Researcher: The site on this M23 peptidase from Streptosporangiaceae mixes greasy strand residues with arginines and other polar groups. A binder has to cover the former without stranding a charge among the latter.

The target is: MSGASPWGPGSPAADPGPGADAVRGTAPAPDWRWPLAGHPNVIRRFDPPARPWLSGHRGVDLAARAGQEVRAAGAGLVLIADRVVDRGVVSIRHRDGLRTTYLPVRPLVRQGQRVAAGQVIGVIEAAGGWAGHCPEVCLHWGLIHRDRYLDPLLLLGMGQVRLLPNRPTRGPGH

The starting binder, an 82-residue minibinder, is: MNEFRRDLEVIQEILEEMGLAGETETDKLKIKFPSYKNKKGVYESEPTTVKRKKGESLKEFNKRVSKTVKKRRKEIKKKEKQ

Here is the predicted structure of the unmutated complex.
């Protein structure tokens, strides 16, 4: 008897009953995607400041490469696509009072443009003194609901399992 | 829906994600810069206010905010060396 799985590591997982497979096969397409291709490495996690003027991290940082395509995490309307202070920024309004922010990004979209989930919205900027934010080239990805910063990994089900459509009410650490 | 107020909030949120605190009022964006240090100690920076001009587009407002932030950062860097 072979000690190895006949398939890759995930396939012989307890063969679920027919109903479980059918449910997974009929699930709607995801509303939200990573803003970078593949499985980006999270190099700095969400860590909001206790007070607005204190230091903290109002989004996540994803390892990236200069010129790498950045994609809208969800469908929406581009609110800004321009340089702000010293770097390119895209901000997108989504449904349910959600907004996402992407920097440093040279925009390939314009203010007022509608975008689909996964649509290219720009490319990572490598130049311009992103020094000190990340030890390497990175994308800062932010999520806002009304006036509150949220962990953007919640969009992907990687934080708490109670997701943004239920308007998360928990504080940090839950 | 007030486009004017929305424009202020969008800029405020971007500045906060860049590490600058901000507050919006009816027609103003108030920007608080981090404390700075020099040989004499730690000091608070005076807030900087940018008032949106009537009829000003988001692009025009962003340009003025960006110039103001750059100028203030240069001033703070000079004080850090004192």
């Amino acid at each position: 008897m072979s000690g190895a799985s006949p398939w890759g590591p995930g396939s012989p997982a307890a063969d679920p009953g027919p109903g479980a497979d059918a449910v997974r096969g009929t699930a709607p397409a995801p509303d939200w995607r990573w803003p970078l291709a593949g499985h980006p490495n999270v190099i700095r996690r969400f860590d909001p400041p206790a007070r607005p003027w204190l230091s903290g991290h109002r989004g996540v940082d994803l390892a990236a490469r200069a010129g790498q395509e950045v994609r809208a995490a969800g469908a929406g309307l581009v609110l800004i696509a321009d340089r702000v202070v010293d770097r390119g920024v895209v901000s997108i309004r989504h449904r349910d009072g959600l907004r996402t922010t992407y920097l440093p990004v040279r925009p390939l979209v314009r203010q007022g443009q509608r975008v689909a989930a996964g649509q290219v919205i720009g490319v990572i900027e490598a130049a311009g003194g992103w020094a000190g934010h990340c030890p390497e080239v990175c994308l800062h990805w932010g999520l806002i609901h009304r006036d509150r910063y949220l962990d953007p990994l919640l969009l992907l089900g990687m934080g708490q399992v109670r997701l943004l459509p239920n308007r998360p009410t928990r504080g940090p650490g839950h | 829906m007030n486009e004017f107020r929305r424009d202020l909030e969008v800029i405020q949120e971007i500045l906060e994600e860049m590490g600058l605190a901000g507050e919006t009022e009816t027609d103003k964006l108030k920007i608080k810069f981090p404390s700075y240090k020099n040989k004499k100690g730690v000091y608070e920076s005076e807030p900087t206010t940018v008032k949106r001009k009537k009829g000003e587009s988001l692009k025009e407002f962003n340009k003025r905010v960006s110039k103001t932030v750059k100028k203030r950062r240069k001033e703070i860097k000079k004080k850090e060396k004192q």

Modeller: Its first two helices supply most of the contacts. Every structure and binding effect here is a computed estimate, not a measurement. Each step is compared with the parent, the best design so far.

Researcher: Binder I11, in helix 1, only grazes target I80. If I introduce I11Y, does binding go down?

Modeller: Yes, it is predicted to drop. The tyrosine reaches target V84, and binder N62 gains a hydrogen bond to target D82, but these do not pay off. Perhaps the ring is too bulky here.

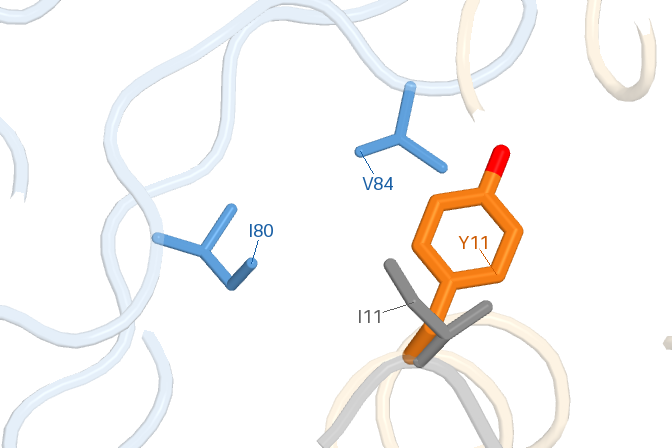
I11Y near target I80 and V84, with the old side chain gray, the new one orange and target residues blue. These views use one predicted model apiece and draw its polar contacts as dashes; the description keeps to bonds found in a majority of the models.

Researcher: Binder G19 sits in a loop, with no stable target contact. Suppose G19S were introduced. What would happen?

Modeller: Binding would probably weaken. Serine makes no lasting contact either, and binder E17 loses its hydrogen bond to target T101. Glycine may allow a turn that serine strains.

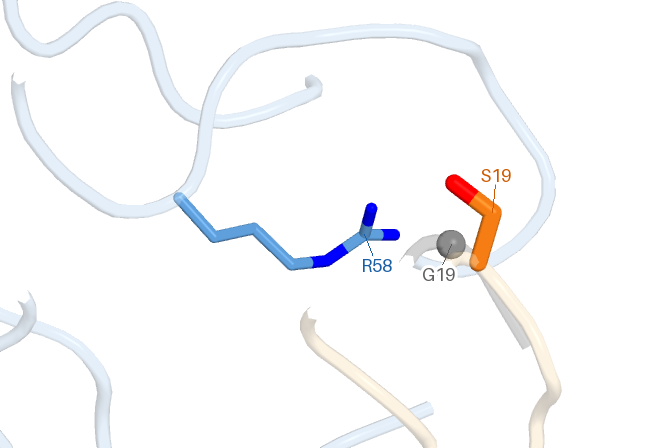
G19S with target R58.

Researcher: Binder E17, in helix 1, hydrogen bonds to target T101 and H140 and lies against T101 and Y149. What does E17H do to the complex?

Modeller: It is predicted to strengthen it, so E17H enters the parent. Histidine keeps the bond to target H140 and packs against R58, T101, L103, H140 and Y149, while binder E13 takes over the bond to T101. A ring that both fills space and hydrogen bonds probably suits this partly greasy pocket better than a carboxylate.

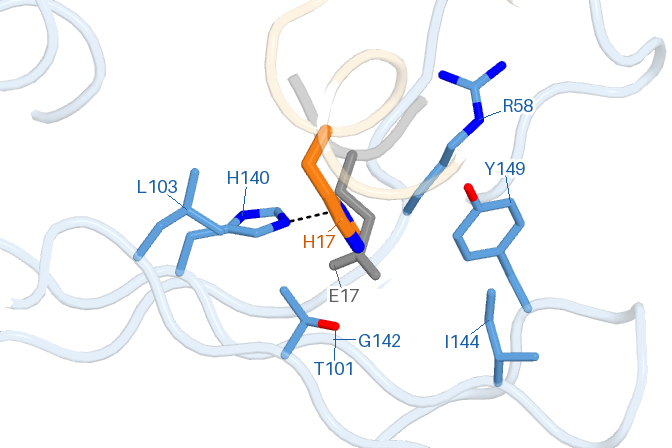
E17H among target R58, T101, L103, H140 and Y149.

Researcher: Binder R5, in helix 1, has no regular partner on the target. Does R5K bind less or more avidly than the parent?

Modeller: About equally, by prediction, so R5 stays. Lysine keeps the charge and likewise finds no partner.

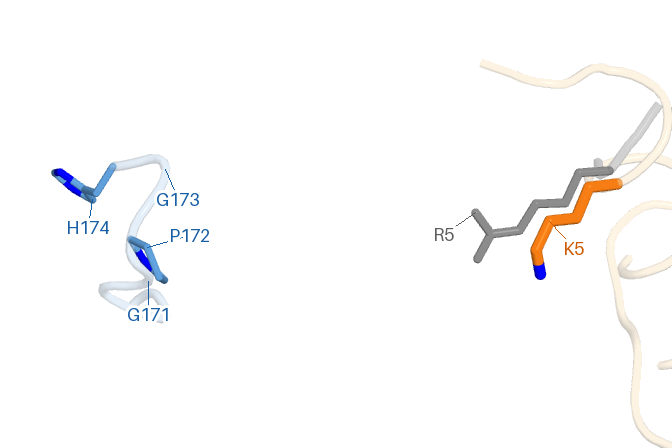
R5K with target residues G171 to H174.

Researcher: Next door, binder R6 rests on target L79, close to the like charge of R93. If I introduce R6Y, does binding fall?

Modeller: Yes, the predicted fall is large. Tyrosine lies against target R99 and the binder shifts. Binder E13 loses its salt bridge to R99, which binder E9 picks up, and binder I14 leaves target I80. Removing an apparent repulsion seems to cost the parent's alignment.

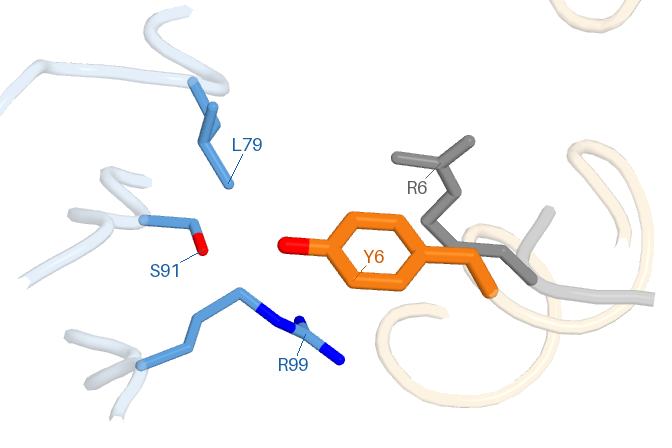
R6Y near target L79, S91 and R99, with the old binder overlaid on the new pose.

Researcher: Binder M18, in helix 1, nestles among target V84, V85, R87 and L103. Suppose it became glutamine, M18Q?

Modeller: Binding would probably weaken sharply. Glutamine hydrogen bonds to the backbone of target V84 and still touches V85 and R87, but loses L103. The binder moves, and its H17 comes off target T101 and Y149. An amide is likely a poor substitute for methionine in this greasy spot.

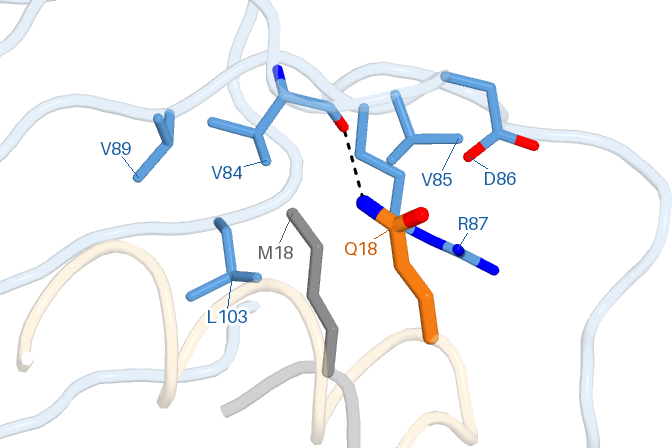
M18Q among target V84, V85, R87 and L103.

Researcher: In helix 2, binder L58 leans on target I80 and Q111. What does L58A do to the strength of the complex?

Modeller: It weakens it greatly in the prediction. Alanine holds no contact with the target, and the binder docks differently. Leucine's fit against target I80 may help set the orientation.

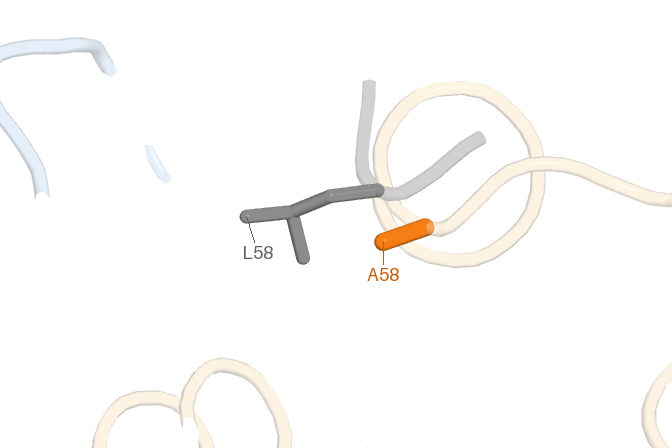
L58A, with the old binder overlaid on the new pose and no target residue near enough to draw.

Researcher: Binder E16, in helix 1, lies along target R58 and hydrogen bonds to Y149. Is E16I a less or more avid binder?

Modeller: Less avid, as modelled. Isoleucine still touches target R58 but cannot make the side-chain bond to Y149. The binder slips, and its H17 loses target R58 and T101. Glutamate's polar tip probably steadies this edge.

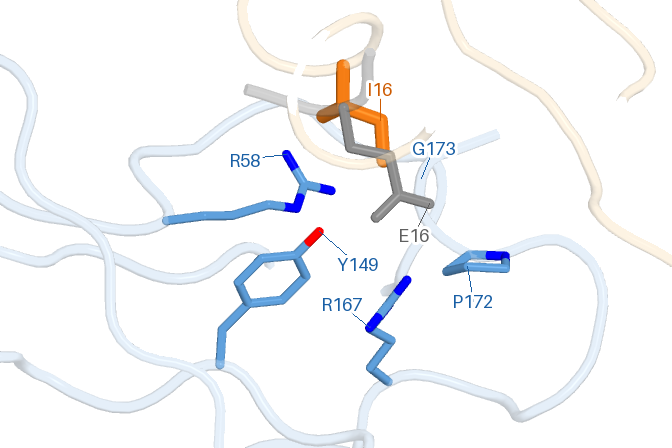
E16I with target R58, Y149 and R167.

Researcher: Back to binder R6, on target L79 and near R93. If I introduce R6L, does binding go down?

Modeller: Yes, it is expected to drop steeply. Leucine contacts target L79, I80 and R99, but in a different binding arrangement. Both hydrophobic replacements move the binder, so arginine's long stem and water-friendly tip may help hold the parent's pose.

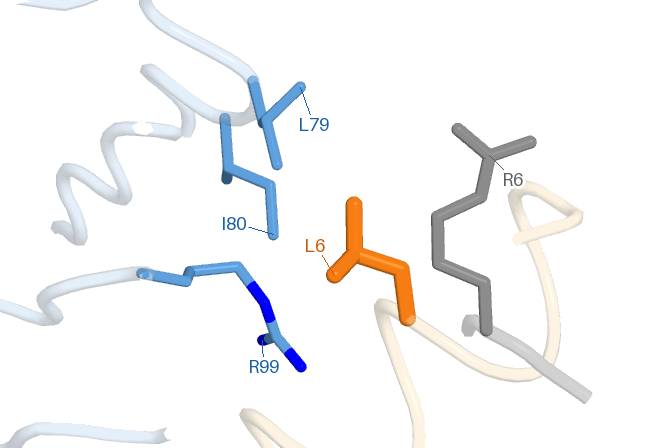
R6L near target L79, I80 and R99, with the old binder overlaid on the new pose.

Researcher: Binder T26 is in a loop and makes no consistent target contact. What would happen with T26G?

Modeller: Binding would likely improve, and T26G joins E17H in the parent. Glycine has no target partner either, though binder E16 gains packing against target Y149. A freer loop may help, but the contacts do little to explain the gain.

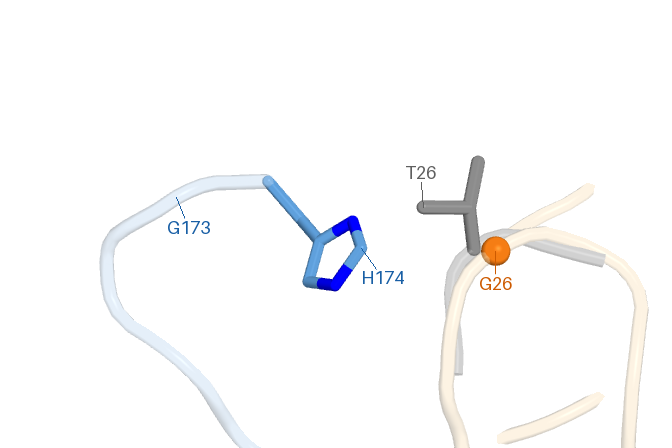
T26G with target G173 and H174.

Researcher: What does L58F do, at the binder leucine that meets target I80 and Q111?

Modeller: It is predicted to weaken the complex severely. Phenylalanine only brushes target V84, and as the binder shifts, its E13 loses target R99 and I144 and its I14 loses I80. With alanine also faring badly, this position seems to need leucine's size and shape.

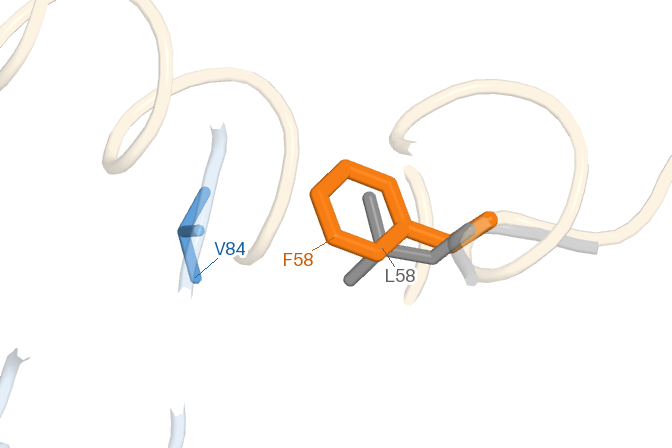
L58F near target V84, with the old binder overlaid on the new pose.

Researcher: Binder K28, in strand 2, has no lasting target contact. Does K28R bind less or more avidly?

Modeller: The predictions are about level, so K28 stays. Arginine keeps the charge and does not engage the target either.

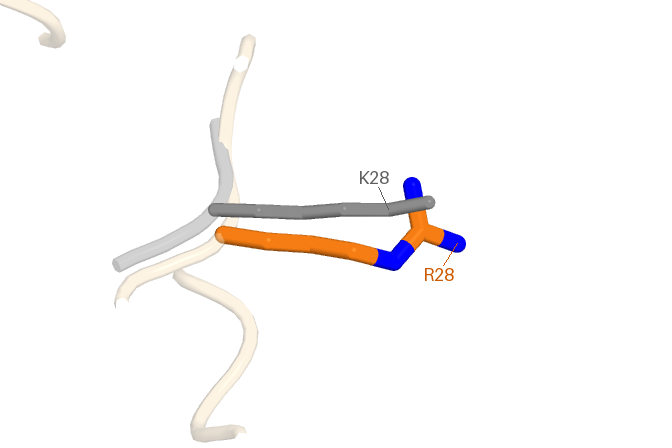
K28R, with no target residue near enough to draw.

Researcher: Binder D7, in helix 1, also lacks a stable partner. If I introduce D7L, does binding go down?

Modeller: No, predicted binding holds roughly steady, and the parent is kept. Leucine rests on target V84, but the binder adopts another pose, so this is not simply a contact added to the existing interface.

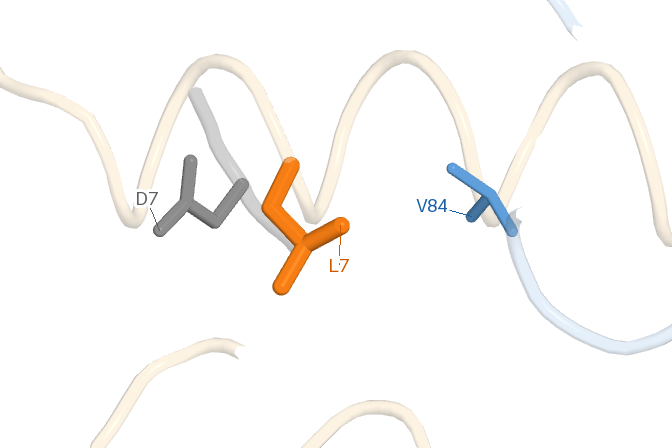
D7L near target V84, with the old binder overlaid on the new pose.

Researcher: Suppose K63R were introduced in helix 2, where the binder's lysine makes no regular target contact?

Modeller: Probably little change in binding, so K63 remains. Arginine finds no partner either, and the charge is the same.

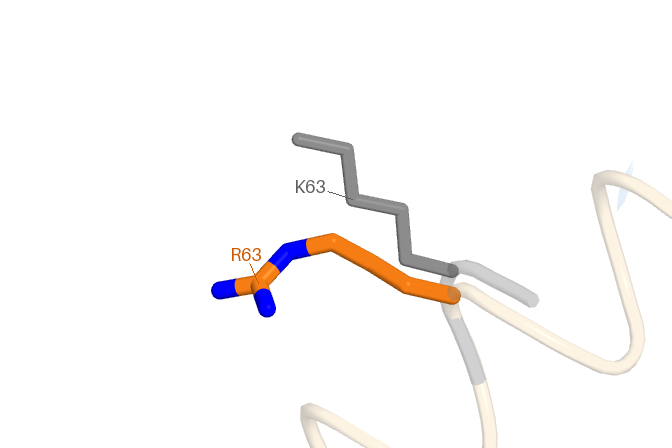
K63R, with no target residue near enough to draw.

Researcher: Binder I14, in helix 1, sits against target I80, V84 and V89. What does I14G do to the complex?

Modeller: It weakens it greatly, as computed. Glycine scarcely reaches target L103, the binder shifts, and its E13 loses target R99 and I144. The mutation probably empties a hydrophobic anchor site and may also loosen the helix.

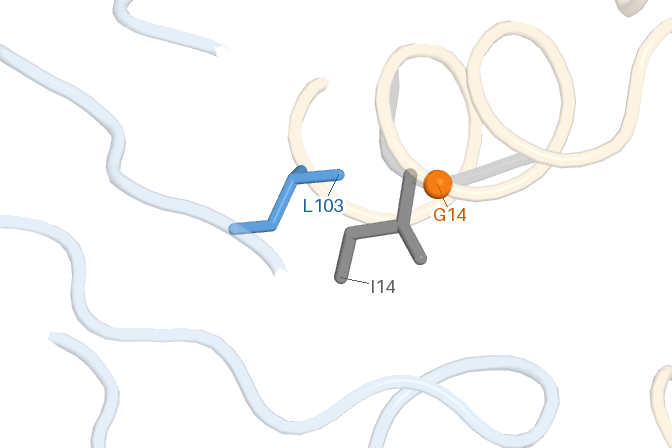
I14G near target L103, with the old binder overlaid on the new pose.

Researcher: Which design is best overall?

Modeller: The one carrying E17H/T26G, which is predicted to bind far better than the start, with a confidently modelled interface.

Its sequence is: MNEFRRDLEVIQEILEHMGLAGETEGDKLKIKFPSYKNKKGVYESEPTTVKRKKGESLKEFNKRVSKTVKKRRKEIKKKEKQ

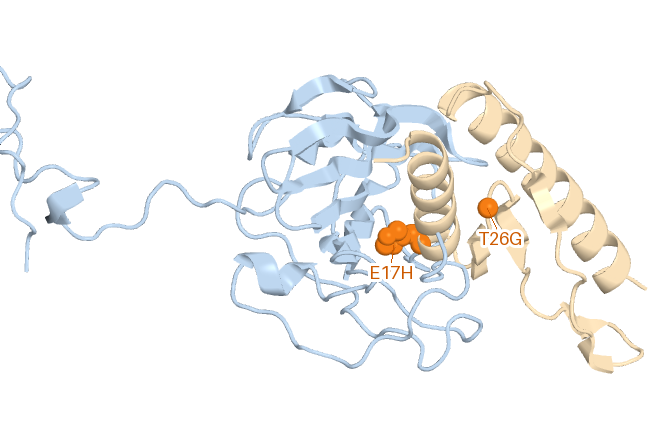
The final complex, with the target pale blue, the binder pale orange and side chains that differ from the start as orange spheres.

Researcher: What does this target want from a binder?

Modeller: The predictions favor a closely fitted hydrophobic centre: binder I14 on target I80, V84 and V89, binder M18 between V84, V85 and L103, and binder L58 on I80. Beside it they favor histidine at binder position 17, bonding to target H140, and glutamate at 16, bonding to target Y149. They also favor keeping binder R6 despite the neighbouring positive charge, and glycine at loop positions 19 and 26.

Other modelled contacts are not tested by mutation. Binder V10 covers target L79 and I80, and binder E13, K59 and R73 form salt bridges with target R99, D82 and D86, respectively. Binder N62, S66 and K70 hydrogen bond to the target backbone at R83 and V85.

The predictions argue against stripping the side chain from binder position 14, making 18 polar, shrinking or enlarging 58, putting tyrosine at 11, or placing hydrophobic residues at 6 or 16. Trading lysine and arginine at positions without target contacts offers little, and a new contact is no assurance of a gain when the binder moves to make it.